# A Minibinder Against an Archaeal VapC Toxin

The target is an archaeal VapC family toxin from a type II toxin-antitoxin system. Its site comprises two largely helical stretches with adjoining loop residues, mixing nonpolar, polar and charged side chains.

Target sequence: MKKIMRFIDTNILVHAFTFGPRKGACVEVLKGDECFVSSPLILSELFSTLFRITKNKQFCHSIITELIRNTQFSFVSIDKNIAFEAVSHMNKYDLHFNDACHYATAVACGCEAIVSYDKDFDGMPLKRIEP

Starting binder, 76 residues: DPEIERVTRELFRLNLEAEGPEGERLMKRMIRTHGGIIKAAYRAYELGDEEAARELERLLREFARLAEEMRRVIAR

Structure prediction before any mutation:
């Protein structure tokens, strides 16, 4: 691919679809002409968080469906190889398992950065950027 | 369901653009109305429920009204 690929962490999506001070910045990330890498794990985390905030299953379902249909997003399964790398990252960088899976996926796909407000991704070869 | 897909995409777009307390209030109403549309459409299209079909038409009109109001709020 000739386009920039970035891994989009769950918190960016949550802010984009909810009301708060970070909404505008996160929406601007999504409006770019970039390709985004994500995973079913991100979608699971997003659904859980949006449901907790909105208490509306139909809305959450609709957001997930529209993201799956959005051609800017490449959804990558967490296979056995990515899972092995995630366990290594947990130990080496003291990451929670879900974050380790996100990082391993981003690396496996050749992402240029992880877009996230979570500073737990700092100090690692793949850079964290904020909106 | 092209009409249902259209209102869902509209909700998605307006959610991304909406800001502020008035936008949030309208979005909550739009989300509720959209949920009703999904439920009514299933009953009307899959179960042949004529009462649900009339409810669906009412909800689609309400959604259109709310969407127009939201677009005005966003334009400010």

The binder's first helix meets target F17, V27, F59, I63 and E66, among others, while the following loop and second helix reach target F19, N56 and F59. All structures and binding effects here are computed, and none has been tested experimentally. Each round mutates the binder and compares it with the incumbent, the best design so far.

## Round 1: L16G

With L16G, the incumbent is predicted to remain the better binder. Leucine in the first helix rests against target A16, F17 and V27, whereas glycine only grazes V27. Losing this nonpolar bulk is the likely cost.

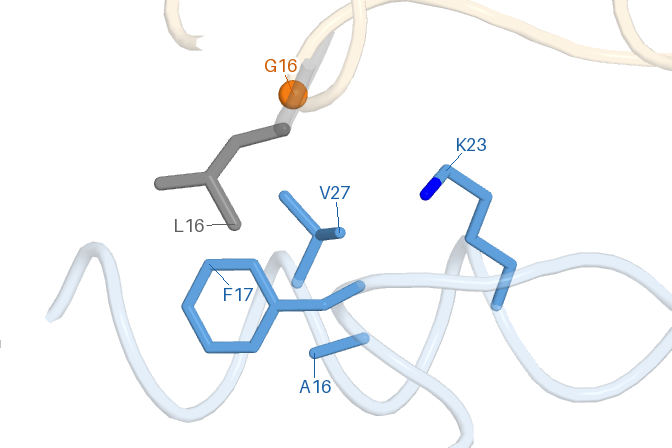
L16G beside target A16, F17, K23 and V27, with the old side chain gray, the new orange and target residues blue. Throughout, dashed lines are the polar contacts of just the one model drawn; some don't hold up in repeat predictions, and the text doesn't count them.

## Round 2: D1S/E5R

The D1S/E5R variant is expected to bind more strongly and becomes the incumbent. Neither residue at position 1 holds a target contact. In the first helix, E5 brushes target R69, and arginine brings a like charge near it. These contacts explain no gain, and neither mutation can be credited alone.

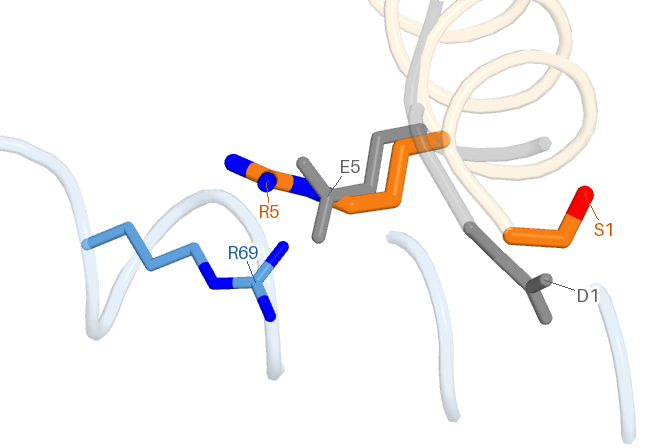
D1S/E5R, with target R69.

## Round 3: N15D

N15D sharply decreases predicted affinity. Both side chains lie against target F17 and F59, and the binder's backbone keeps its hydrogen bond to target K23. Aspartate, however, lacks asparagine's donor group and loses the hydrogen bond to the F17 backbone. That loss, with a charge beside aromatic rings, probably outweighs a new salt bridge from binder R9 to target E66.

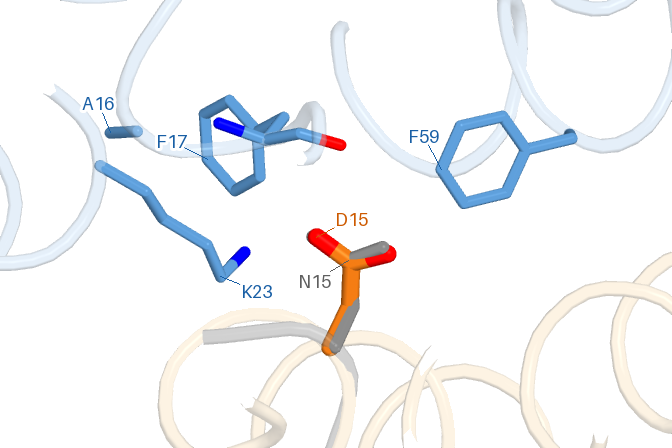
N15D among target A16, F17, K23 and F59.

## Round 4: G20I

If G20I is adopted, the incumbent is predicted to be the stronger of the two. This loop position only skims target F19 with either residue, so contacts offer no explanation. The loop may need glycine's conformational freedom.

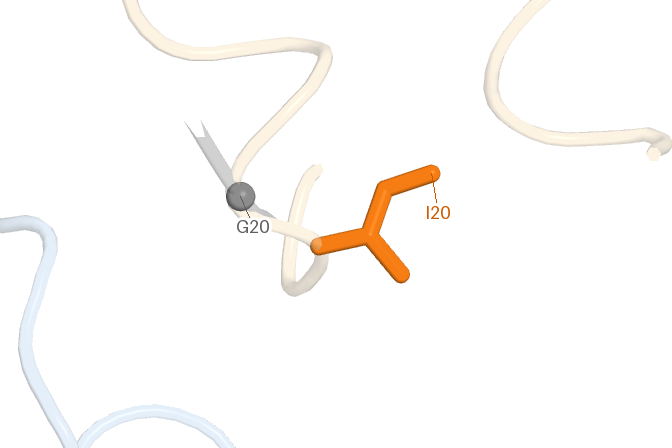
G20I, with no target residue near enough to draw.

## Round 5: G35S

The G35S variant binds more strongly in the model and is carried forward. Glycine in the second helix scarcely reaches target Q58. Serine fits against it and forms a hydrogen bond, a plausible benefit of pairing a hydroxyl with an amide.

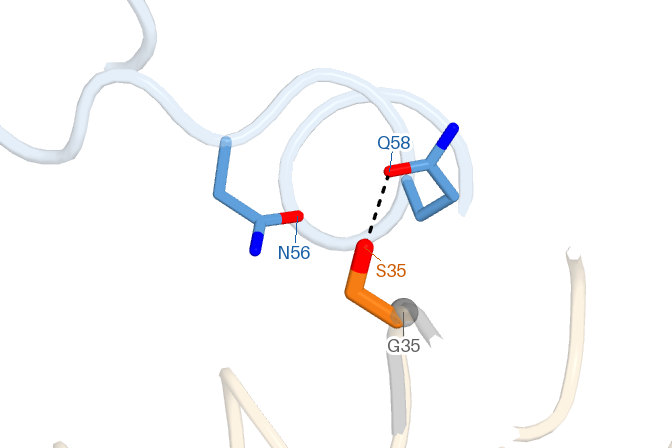
G35S near target N56 and Q58.

## Round 6: E19D

E19D leaves computed affinity about the same and is not retained. The loop glutamate brushes target F19 and G24, and the shorter aspartate brushes F19 and K23. Neither makes a substantial contact.

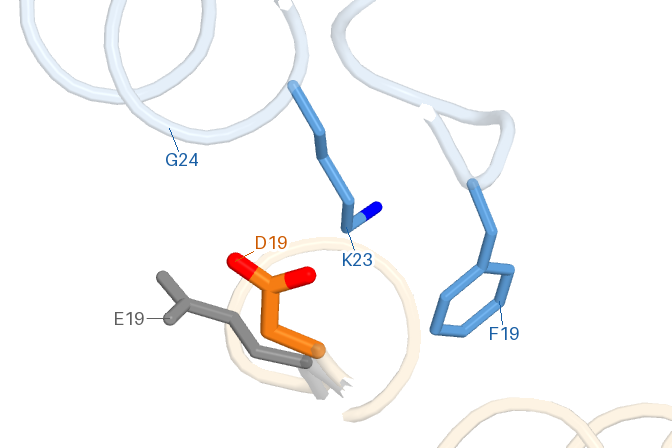
E19D near target F19, K23 and G24.

## Round 7: H34Y

With H34Y, the incumbent is predicted to be outperformed, and the variant replaces it. Histidine in the second helix hardly meets target S62, while tyrosine lies against both Q58 and S62. Binder T8 also gains contact with target E66. The larger ring appears to cover more of this polar surface.

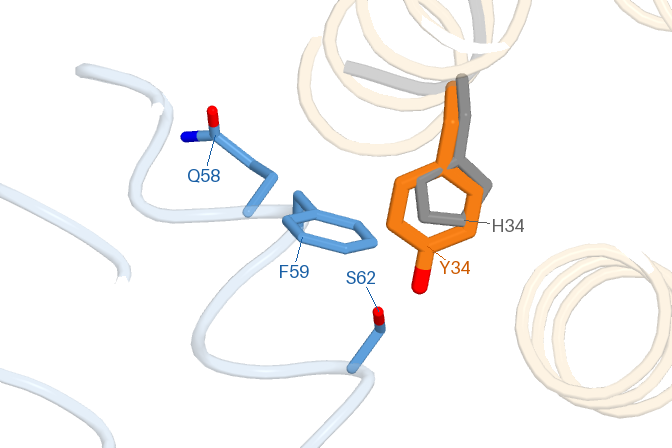
H34Y beside target Q58, F59 and S62.

## Round 8: E24T/I31V

The E24T/I31V variant is expected to bind less strongly. Both shortened side chains in the second helix keep their partners: target F19 for position 24, and N56 and F59 for position 31. Elsewhere, binder L11 loses target F59, and binder N15 loses its bond to the target F17 backbone. The pair may disturb how the helices sit, but their separate effects are unknown.

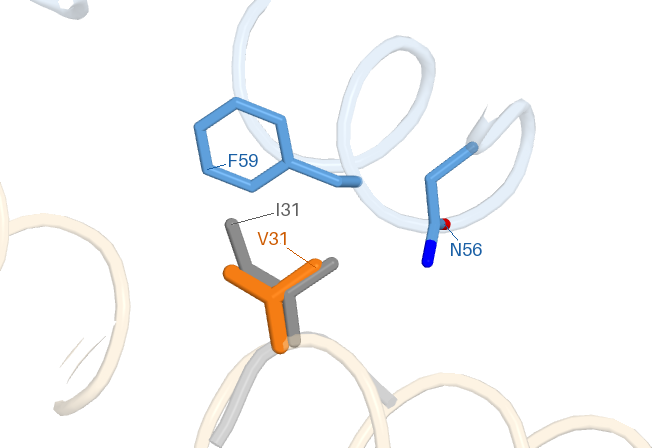
I31V beside target N56 and F59.

## Round 9: E19S

E19S makes little difference to predicted affinity, so the incumbent stays. Serine drops the faint contact with target G24 and still grazes F19. The negative charge here seems dispensable.

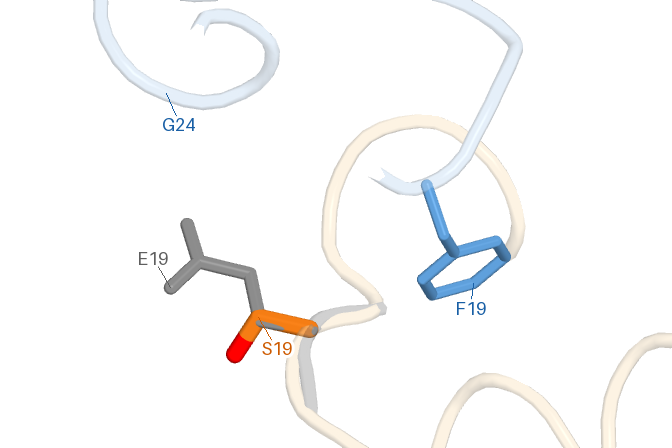
E19S near target F19 and G24.

## Round 10: E24D

With E24D, the incumbent is roughly matched in predicted binding and keeps its place. Aspartate rests on target F19 as glutamate does, suggesting that this contact tolerates a shorter side chain.

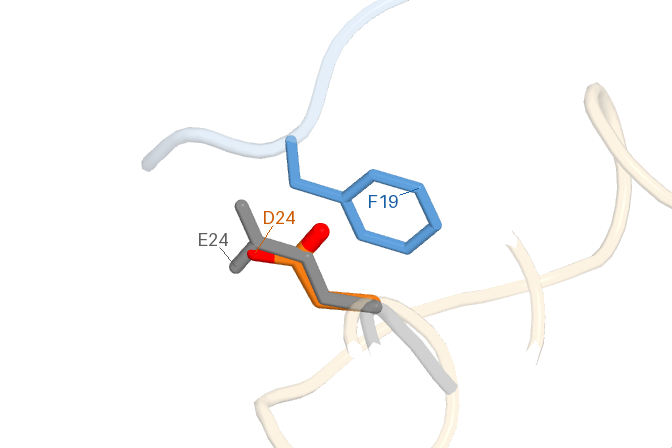
E24D beside target F19.

## Round 11: A18P

The A18P variant is modeled to bind less strongly. Alanine in the loop sits against target F19, whereas proline leaves it and only grazes target K31. Binder E17 gains a salt bridge to K31, but binder N15 loses its bond to the target F17 backbone. Proline's constrained backbone may shift the fit.

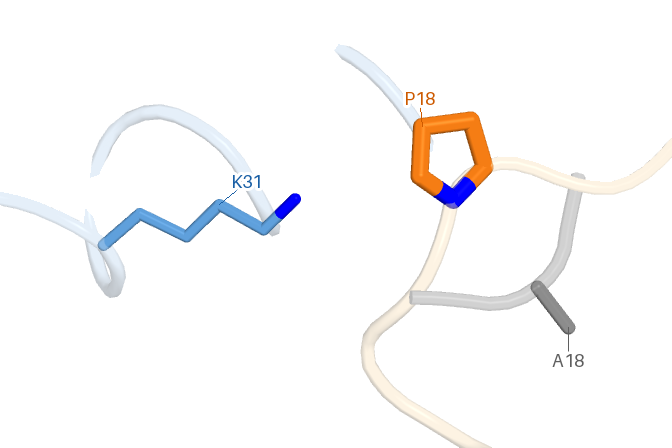
A18P and target K31, with the old binder superimposed on the new pose.

## Round 12: S35G

S35G leaves predicted affinity essentially unchanged, and serine is kept. Glycine gives up the hydrogen bond and close fit to target Q58. Meanwhile, the binder's I31 backbone bonds to target N56, its Y34 meets target F59, and its K39 meets Q58. With tyrosine now present, these contacts may compensate, so serine's earlier advantage seems to depend on context.

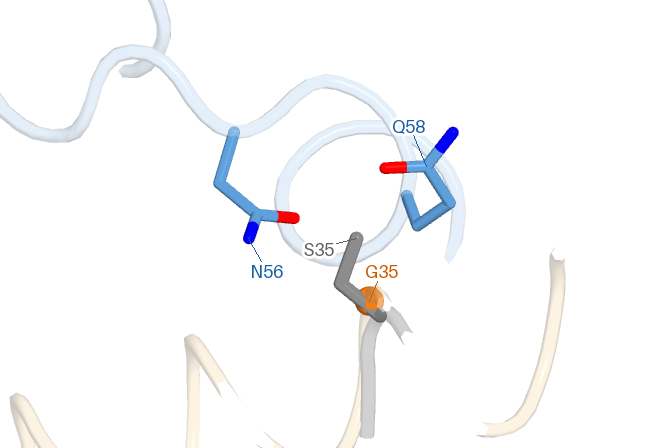
S35G near target N56 and Q58.

## Round 13: R5E

If R5E goes ahead, the incumbent is predicted to be about equaled, so arginine stays. Arginine lies against target R69 despite their like charges, and glutamate forms a salt bridge instead. Charge pairing here apparently counts for little, and the gain in round 2 remains unexplained.

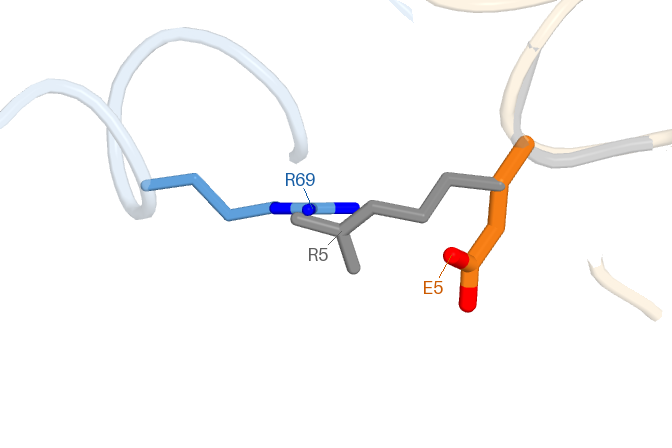
R5E beside target R69.

## Round 14: L16M/S35N

The L16M/S35N variant is expected to bind far less strongly. Methionine keeps target F17 and V27 but loses A16. Asparagine still lies against target Q58, with its hydrogen bond going to N56 instead. Binder E17 gains a salt bridge to target K31, while binder N15 loses its bond to the target F17 backbone. That loss may matter, but cannot be assigned to either mutation.

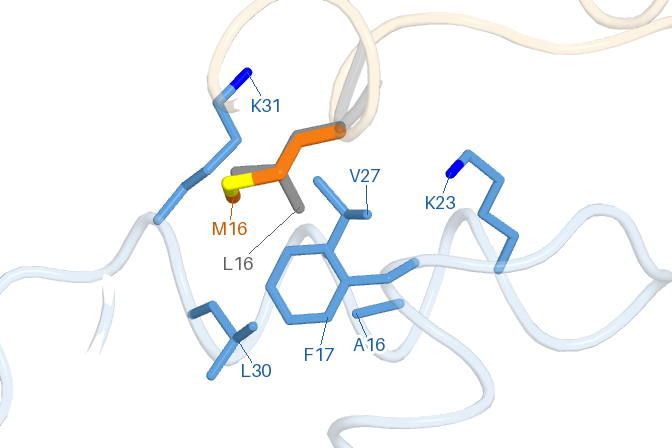
L16M among target A16, F17, K23, V27, L30 and K31.

## Round 15: F12E

F12E greatly decreases computed affinity. Phenylalanine in the first helix nestles among target F17, I63, E66 and L67. Glutamate loses F17 and L67 and places a like charge beside E66. The binder also loses its N15 bond to the target F17 backbone and its T8 contact with E66. New hydrogen bonds, from E12 to target S62 and binder S35 to target N56, seem poor compensation for the ring.

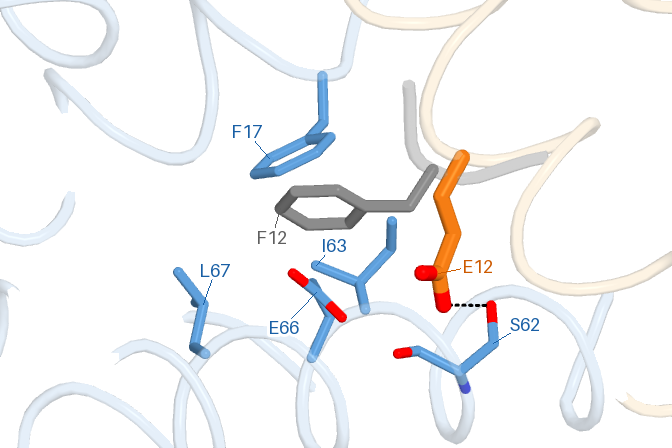
F12E among target F17, S62, I63, E66 and L67.

## Round 16: T8D

With T8D, the incumbent is predicted to remain the better binder. Threonine in the first helix fits against target S62 and E66. Aspartate hydrogen-bonds to S62, and binder Y34 gains target F59, but repulsion from E66 and the lost fit probably dominate.

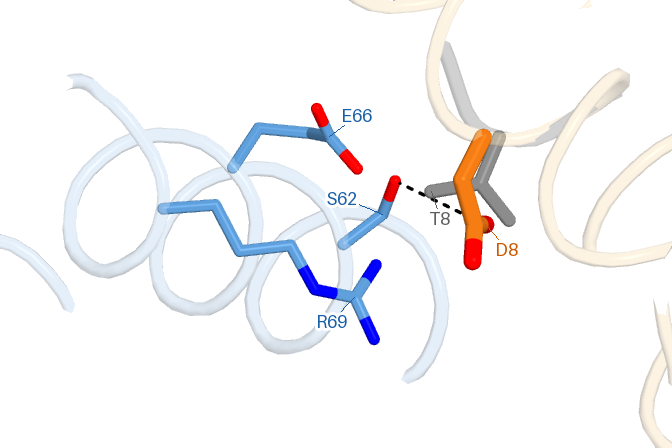
T8D near target S62, E66 and R69.

## Round 17: L16I/E19D

The L16I/E19D variant is expected to bind about as strongly and is not adopted. Isoleucine keeps target F17 and V27 but loses A16, while aspartate again only brushes target F19 and K23. Binder E17 gains a salt bridge to target K31. Since E19D alone is neutral, isoleucine appears tolerated and the A16 contact dispensable.

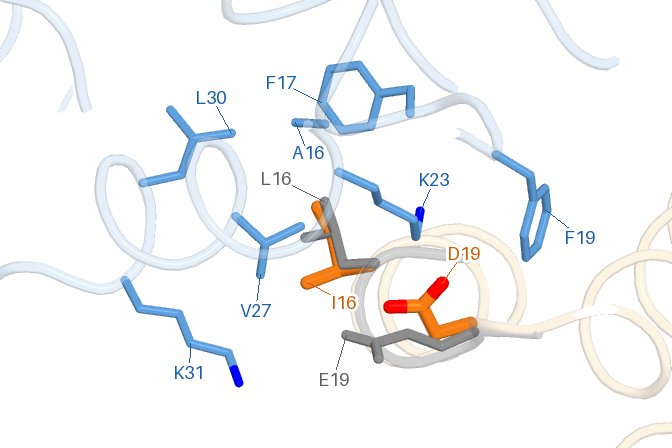
L16I/E19D with target A16, F17, F19, K23, V27, L30 and K31.

## The resulting design

The best design carries D1S/E5R/H34Y/G35S. It is predicted to bind far better than the starting design, with a confidently modeled interface.

Final sequence: SPEIRRVTRELFRLNLEAEGPEGERLMKRMIRTYSGIIKAAYRAYELGDEEAARELERLLREFARLAEEMRRVIAR

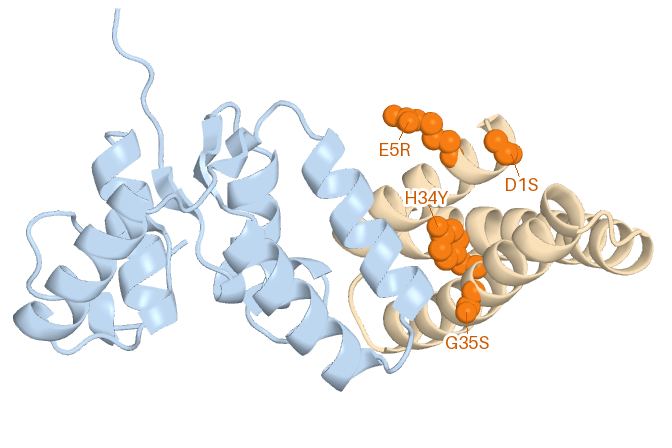
The final complex, with the target pale blue, the binder pale orange and side chains that differ from the start as orange spheres.

## What the target wants

The predictions favor a nonpolar center around target F17, with an aromatic ring at binder position 12 and leucine, or probably isoleucine, at 16. Between them, they favor asparagine at 15, donating a hydrogen bond to the target's F17 backbone. Every variant that loses this bond has weaker predicted binding, even when it gains a salt bridge.

On the second helix, they favor tyrosine at 34 against target Q58 and S62, with a small residue, serine or glycine, at 35. Binder positions 5, 19 and 24 tolerate the single mutations tried.

The predictions disfavor acidic residues at binder positions 8 and 12, near target E66, and at 15, beside its aromatic rings. They also disfavor glycine at 16, and proline or isoleucine in place of the loop's A18 and G20, respectively.